User: A phenylalanine stands out among the tryptophans and leucines of a helical patch on the outer membrane lipoprotein Blc, from Pseudomonadota. I have a 72-residue, three-helix minibinder for this site.

The target sequence is: MKALLHLPLALATLTLSTLGMARAPLELVDNLDLERYQGRWYEIALLPNRFQKRCVSDTSALYVLRDDGRVQVTNRCRQEDGRWREAEGIARKADPEGPNAALEVRFAPKWLSWLPFVWGDYRVIALDEDYQYAMVGSDNRKYLWILAREPGLDQRVFDRLRSQAEDQGFDTEKLVMSEHSDAP

The starting binder is: SDDDEEDEELREEIREELYDFFEEHGLDTKEEMEELLEELEESYNKYIDVGNGMAAEKYEMGIEVLKEIIAQ

Here is the predicted structure of the unmutated complex.
Amino acid sequence: MKALLHLPLALATLTLSTLGMARAPLELVDNLDLERYQGRWYEIALLPNRFQKRCVSDTSALYVLRDDGRVQVTNRCRQEDGRWREAEGIARKADPEGPNAALEVRFAPKWLSWLPFVWGDYRVIALDEDYQYAMVGSDNRKYLWILAREPGLDQRVFDRLRSQAEDQGFDTEKLVMSEHSDAP
Amino acid sequence: SDDDEEDEELREEIREELYDFFEEHGLDTKEEMEELLEELEESYNKYIDVGNGMAAEKYEMGIEVLKEIIAQ
Repeated sequence: MKALLHLPLALATLTLSTLGMARAPLELVDNLDLERYQGRWYEIALLPNRFQKRCVSDTSALYVLRDDGRVQVTNRCRQEDGRWREAEGIARKADPEGPNAALEVRFAPKWLSWLPFVWGDYRVIALDEDYQYAMVGSDNRKYLWILAREPGLDQRVFDRLRSQAEDQGFDTEKLVMSEHSDAP
Repeated sequence: SDDDEEDEELREEIREELYDFFEEHGLDTKEEMEELLEELEESYNKYIDVGNGMAAEKYEMGIEVLKEIIAQ
């Protein structure tokens, strides 16, 4: 490590670019209650992404608040061959003194948790008063999920959520509806 | 373009995170970095594709940047 740390490639490639062109911060839900946020959430719609390519239907997440304040995450979906696939991860507040709506999620093993890039953004940007639907995005606006307690969502609610996401800079024309076997 | 500049900024941030990790965990050799790469690739393949795309972009870049470091 010592020789690599004293000869960083970054020294040869550092040009001070206009890095100050970062996007404005997402507007987050103010008083997210993690205890009420627990349970199953069905994916209603998403911005398409290449990392969910094996999931063809019935995508959901299960959240369990732990005594240590972290959230156990279990994602599941149905694959093209009809079999279920699951992954387990851990969510935590991105800043321990910050809002509950700014979370980050890790699926990597615990010892790799020292690498910041194994943690993904989980920003709650819309939430129903009765915790029946939510919208989650990433800071870079490339990832967006609309979630609900049931595998379907009222069209008027969906349209309102899409408008809120558009107002925060997400490309909502690309939203696709997720398929569910049990959709009403 | 703006996307290319944002990606390059993120890659440089990840490169610094990897060098910090090397220092914190005493990874000195190419062989040790290759072992880290195997662990990252294994966990990526096991977990990333299951409805969890929200974490995957940075993770994939981390694997790519580590490969670049090993190759130099």

How do they meet?

Reply: That phenylalanine is the target's F117, surrounded by binder I14, L18, L40 and K58. The binder's loop after helix 2 reaches the target's strands, and helix 3 lies against target F51 and Y143. Every structure and binding effect here comes from computation, not measurement. Each step mutates the parent, the best binder so far, and is compared with it.

User: What do E17D and H25F do together in helix 1?

Reply: Their predicted effect is neutral, so the parent stays. The shorter D17 still touches target P116 but loses the hydrogen bond to the F117 backbone. F25 rests on target W114, as the histidine does.

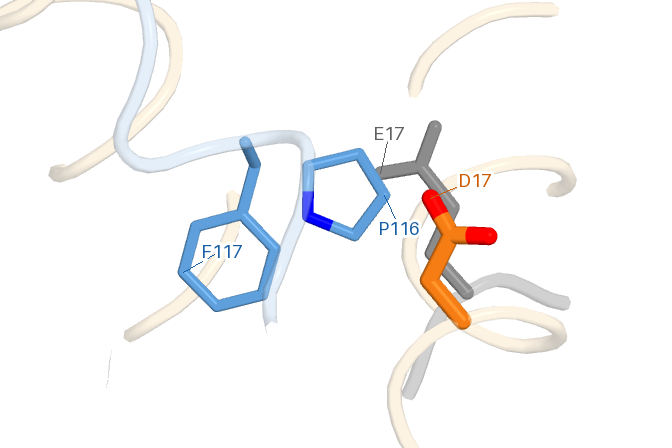
E17D beside target P116 and F117, with the old side chain gray, the new one orange and target residues blue. Dashes in these pictures mark polar contacts in a single prediction; the text goes by what most predictions agree on, which may be fewer bonds.

User: And E17Q with I48Y, in the loop?

Reply: The predicted effect is positive, and this becomes the parent. Q17 preserves glutamate's contacts. Position 48 leaves target F51 to lie against F107 and A108, hydrogen bonding to their backbones and that of V118. Nearby, binder N52 and G53 gain hydrogen bonds to target D121 and Y143, respectively. A better-seated loop is plausible, but this step cannot separate the mutations.

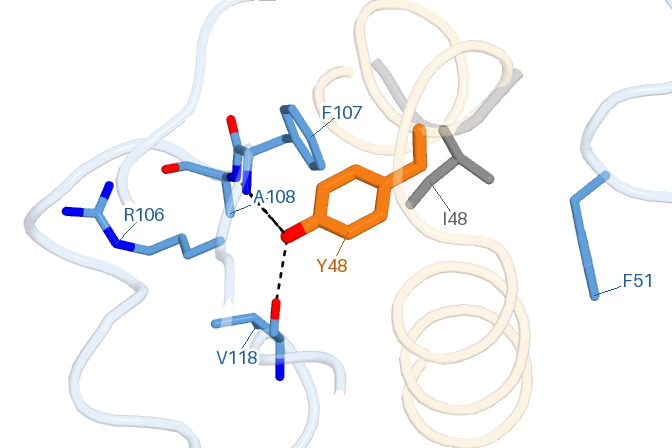
I48Y with target F51, F107, A108 and V118.

User: What about N52E in the same loop?

Reply: It has a negative predicted effect and is dropped. N52 fits against target V105 and G120 and hydrogen bonds to the D121 backbone, whereas glutamate only grazes N75 and F107. Binder V50 also loses its backbone bond to target N75. The spot probably suits a compact amide, which can donate a hydrogen bond.

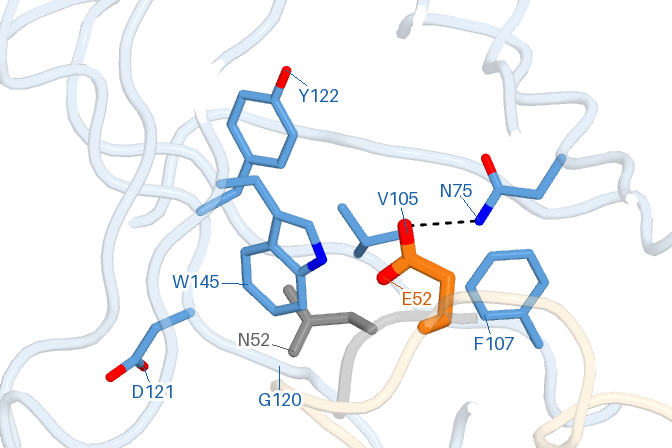
N52E with target N75, V105, F107, G120 and D121.

User: How does E39A fare in helix 2?

Reply: The prediction is essentially unchanged, and the parent keeps E39. Alanine still touches target W111, suggesting that this contact needs neither glutamate's length nor its charge.

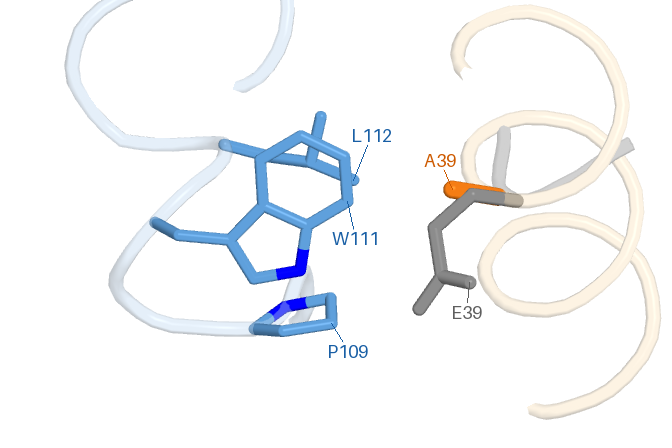
E39A near target P109, W111 and L112.

User: And L36W, one turn away?

Reply: Here the predicted effect is strongly negative, so L36 stays. Leucine touches target W111, and tryptophan reaches L112 and L115 too. However, binder F21 loses target W111, while binder Q17 and L40 lose their hydrogen bond and packing, respectively, with target F117. The bulky ring seems to wedge its neighbours off the hydrophobic patch.

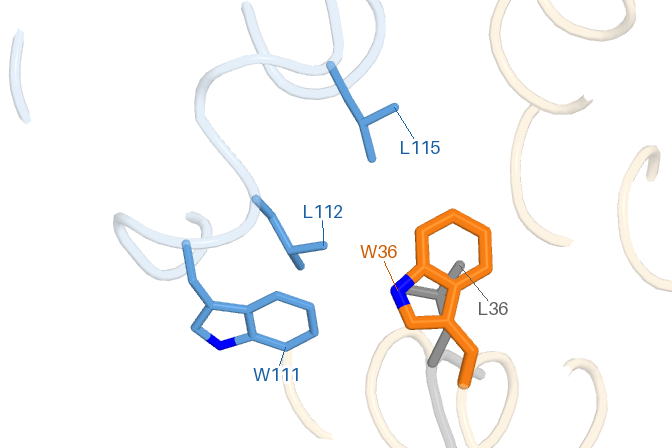
L36W with target W111, L112 and L115.

User: What happens with E39L plus G62F in helix 3?

Reply: The pair has a strongly negative predicted effect and is discarded. In the parent, E39 lies on target W111 and G62 just brushes target F117. The variant cannot be placed reliably, so its contacts offer no explanation. Phenylalanine may crowd space that glycine leaves for F117, though neither mutation is tested alone.

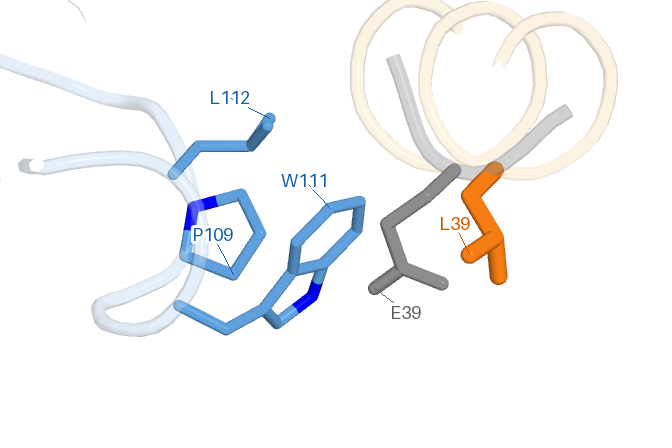
E39L with target P109, W111 and L112.

User: What does K58L do in helix 3?

Reply: Its predicted effect is negative, and K58 remains. Leucine maintains packing against target F117 but cannot make lysine's hydrogen bond to the W119 backbone. The salt bridge from binder D7 to target K142 also disappears. Lysine probably serves both needs here, packing with its carbon chain and bonding with its amine.

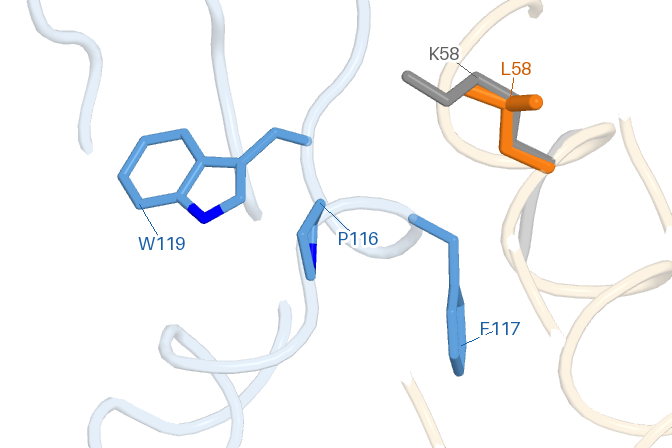
K58L beside target P116, F117 and W119.

User: And A56M, in that helix too?

Reply: The predicted effect comes out negative, so alanine is kept. Both side chains touch target F51. With methionine, binder Y44 and Y48 also meet that ring, but binder N52 loses target V105 and the D7 salt bridge breaks. The added bulk may shift the binder, gaining contact locally at a cost elsewhere.

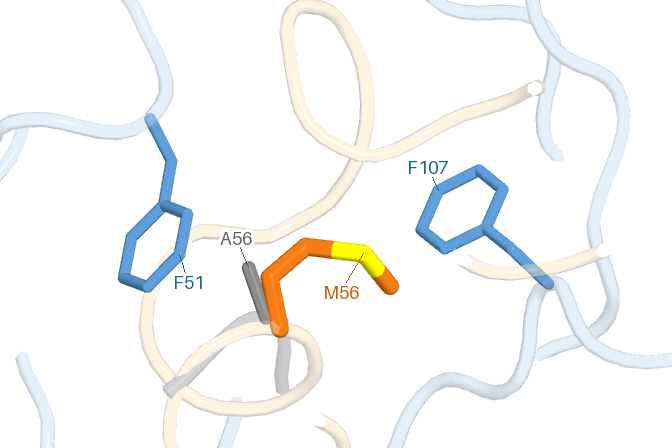
A56M with target F51 and F107.

User: Back in helix 1, what about Q17S?

Reply: This step's predicted effect is negative, leaving Q17 in place. Serine touches target P116 but misses the F117 backbone bond. Binder D7 and M54 also lose target K142 and N140, respectively. The missing bond is unlikely to be the whole reason, since the earlier variant carrying D17 lacks it without penalty.

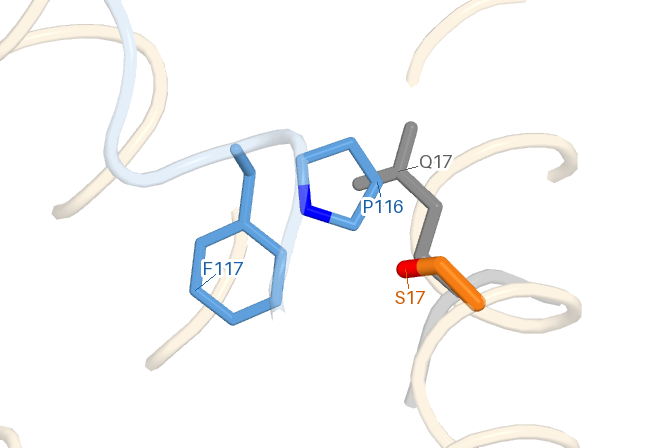
Q17S beside target P116 and F117.

User: How does M54D fare, near the start of helix 3?

Reply: It has a positive predicted effect and joins the parent. Methionine lies against target D121, S138, N140 and Y143. Aspartate trades N140 for G120 and adds a hydrogen bond to the D121 backbone. That puts like charges close together, but the bond and compact fit apparently outweigh the repulsion.

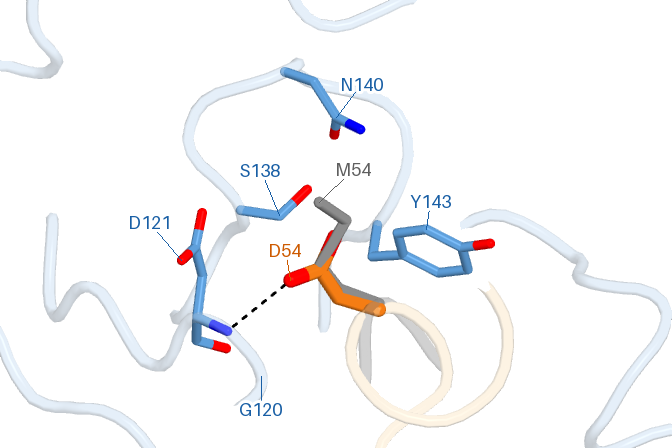
M54D among target G120, D121, S138, N140 and Y143.

User: And Y59T, further along?

Reply: The predicted effect is positive, so T59 is carried forward. Tyrosine rests on target A108 and V118, while threonine only skims F117 and V118. Binder Y44 and Y48 gain contact with target F51, and binder S43 loses target P109. Threonine's own contacts do not explain the gain; removing the ring may let its neighbours settle.

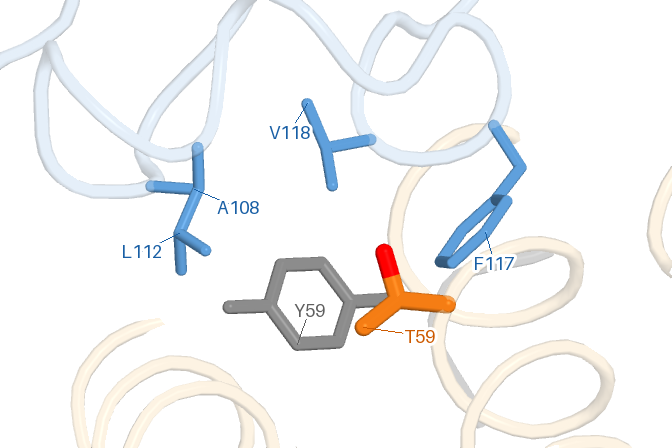
Y59T with target A108, L112, F117 and V118.

User: What does E9A do in helix 1?

Reply: Its predicted effect is negligible, and the parent stands. Neither residue makes lasting contact with the target, which fits that indifference.

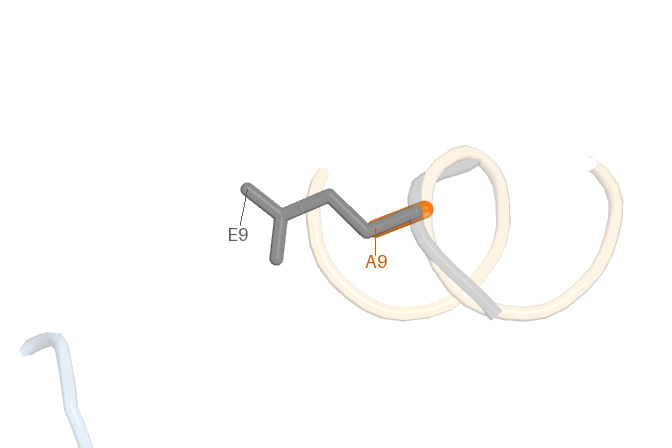
E9A, with no target residue near enough to draw.

User: What about V50L and N52F together in the loop?

Reply: Together their predicted effect is negative, and neither is kept. L50 stays on the target's strands but loses valine's packing and backbone bond with N75. F52 adds target F107 and W145 but gives up the D121 backbone bond. Binder K46 and G51 lose backbone bonds to target R85 and N75, although binder Y47 and G51 form others. Extra hydrophobic surface seems a poor exchange for the original network, but either mutation could be responsible.

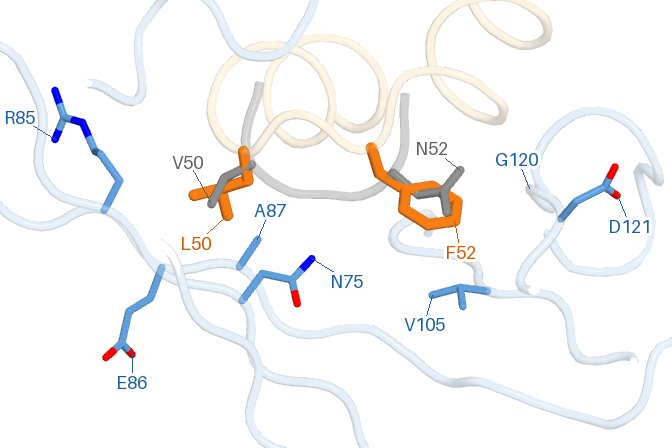
V50L and N52F with target N75, R85, A87, V105, G120 and D121.

User: What if Q17E restores the starting residue?

Reply: The predicted effect is neutral, and Q17 stays. Glutamate retains the contact with target P116 and the F117 backbone bond, losing only the packing on F117. This suggests that I48Y drives the earlier paired gain, though the parent has since changed.

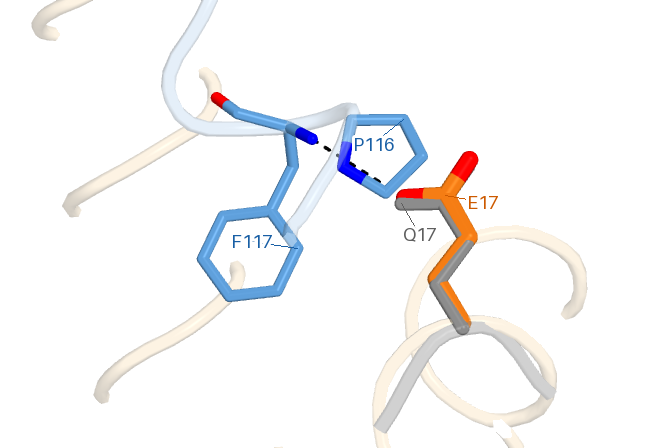
Q17E beside target P116 and F117.

User: And Q17D?

Reply: The prediction is about level, so the parent is unchanged. Aspartate keeps only target P116, but binder T59 now hydrogen bonds to the target's F117 backbone, perhaps compensating. The contacts do not fully explain why aspartate is tolerated and serine is not.

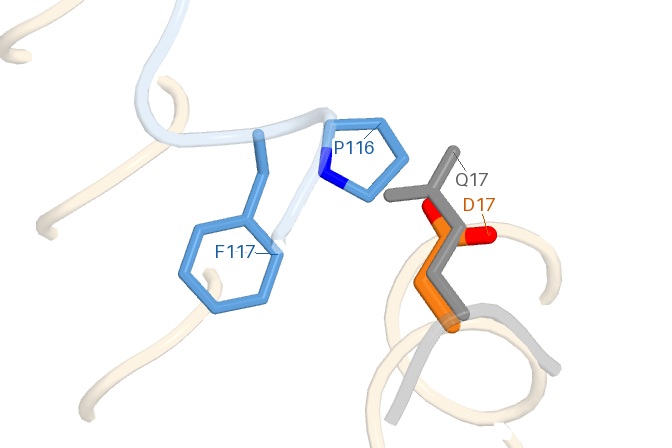
Q17D beside target P116 and F117.

User: How do the loop mutations Y48Q and G51Q fare?

Reply: Their combined predicted effect is neutral, and neither is adopted. Y48, which in this parent only lies against target F51, gives way to a glutamine whose backbone bonds to target R85. Q51 keeps glycine's backbone bond, adds hydrogen bonds to target E43 and N75, and touches target T59 and W145. Binder Y47 gains bonds to the target's F107 and A108 backbones, while binder L40 and K46 lose contacts. The gains and losses may cancel.

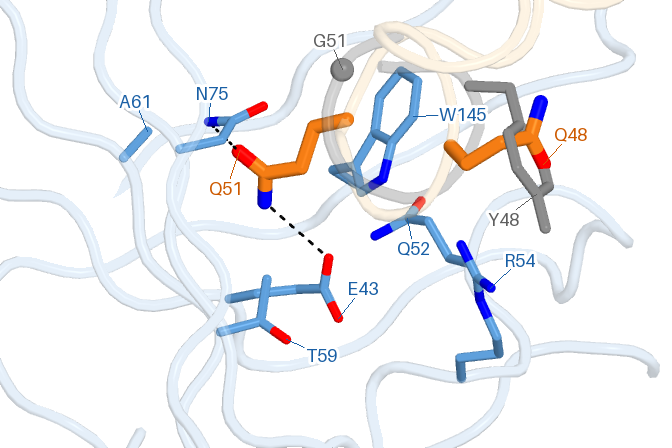
Y48Q and G51Q, with the old binder laid onto the new pose, near target E43, T59, N75 and W145.

User: Which design is best overall?

Reply: The parent carrying E17Q, I48Y, M54D and Y59T, whose predicted effect relative to the start is strongly positive and whose modelled interface is confident.

Its sequence is: SDDDEEDEELREEIREQLYDFFEEHGLDTKEEMEELLEELEESYNKYYDVGNGDAAEKTEMGIEVLKEIIAQ

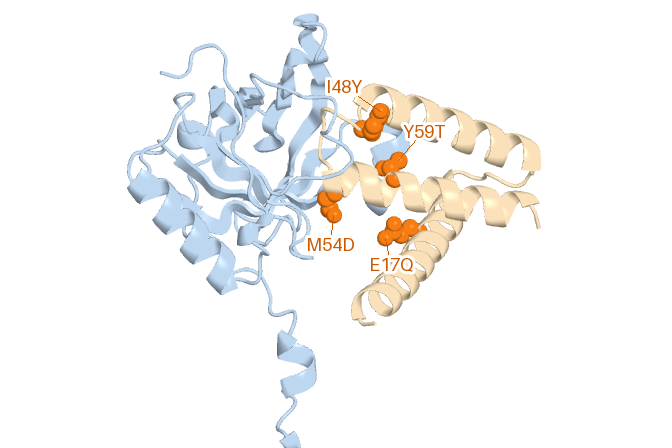
The final complex, with the target pale blue, the binder pale orange and side chains that differ from the start as orange spheres.

User: So what does this target want from a binder?

Reply: The predictions favor hydrophobic cover for the target's patch from W111 to F117, supplied by binder I14, L18, F21, L36 and L40. Beside it, they favor lysine at binder position 58, which both packs and hydrogen bonds. Position 17 accepts glutamine, glutamate or aspartate, but fares worse with serine.

Around the binder's loop, they favor V50 with the small polar N52 and D54, both bonding to the target's D121 backbone. Tyrosine at 48 appears useful, though not uniquely so. Binder Y44, Y48, A56 and E57 surround target F51, while binder D49, E57 and E60 form salt bridges with target R85, K142 and R50, respectively.

They generally disfavor added bulk at close-fitting positions, preferring leucine to tryptophan at 36, alanine to methionine at 56 and threonine to tyrosine at 59. They also argue against glutamate at 52 and, on the weaker evidence of paired mutations, phenylalanine at 52 or 62.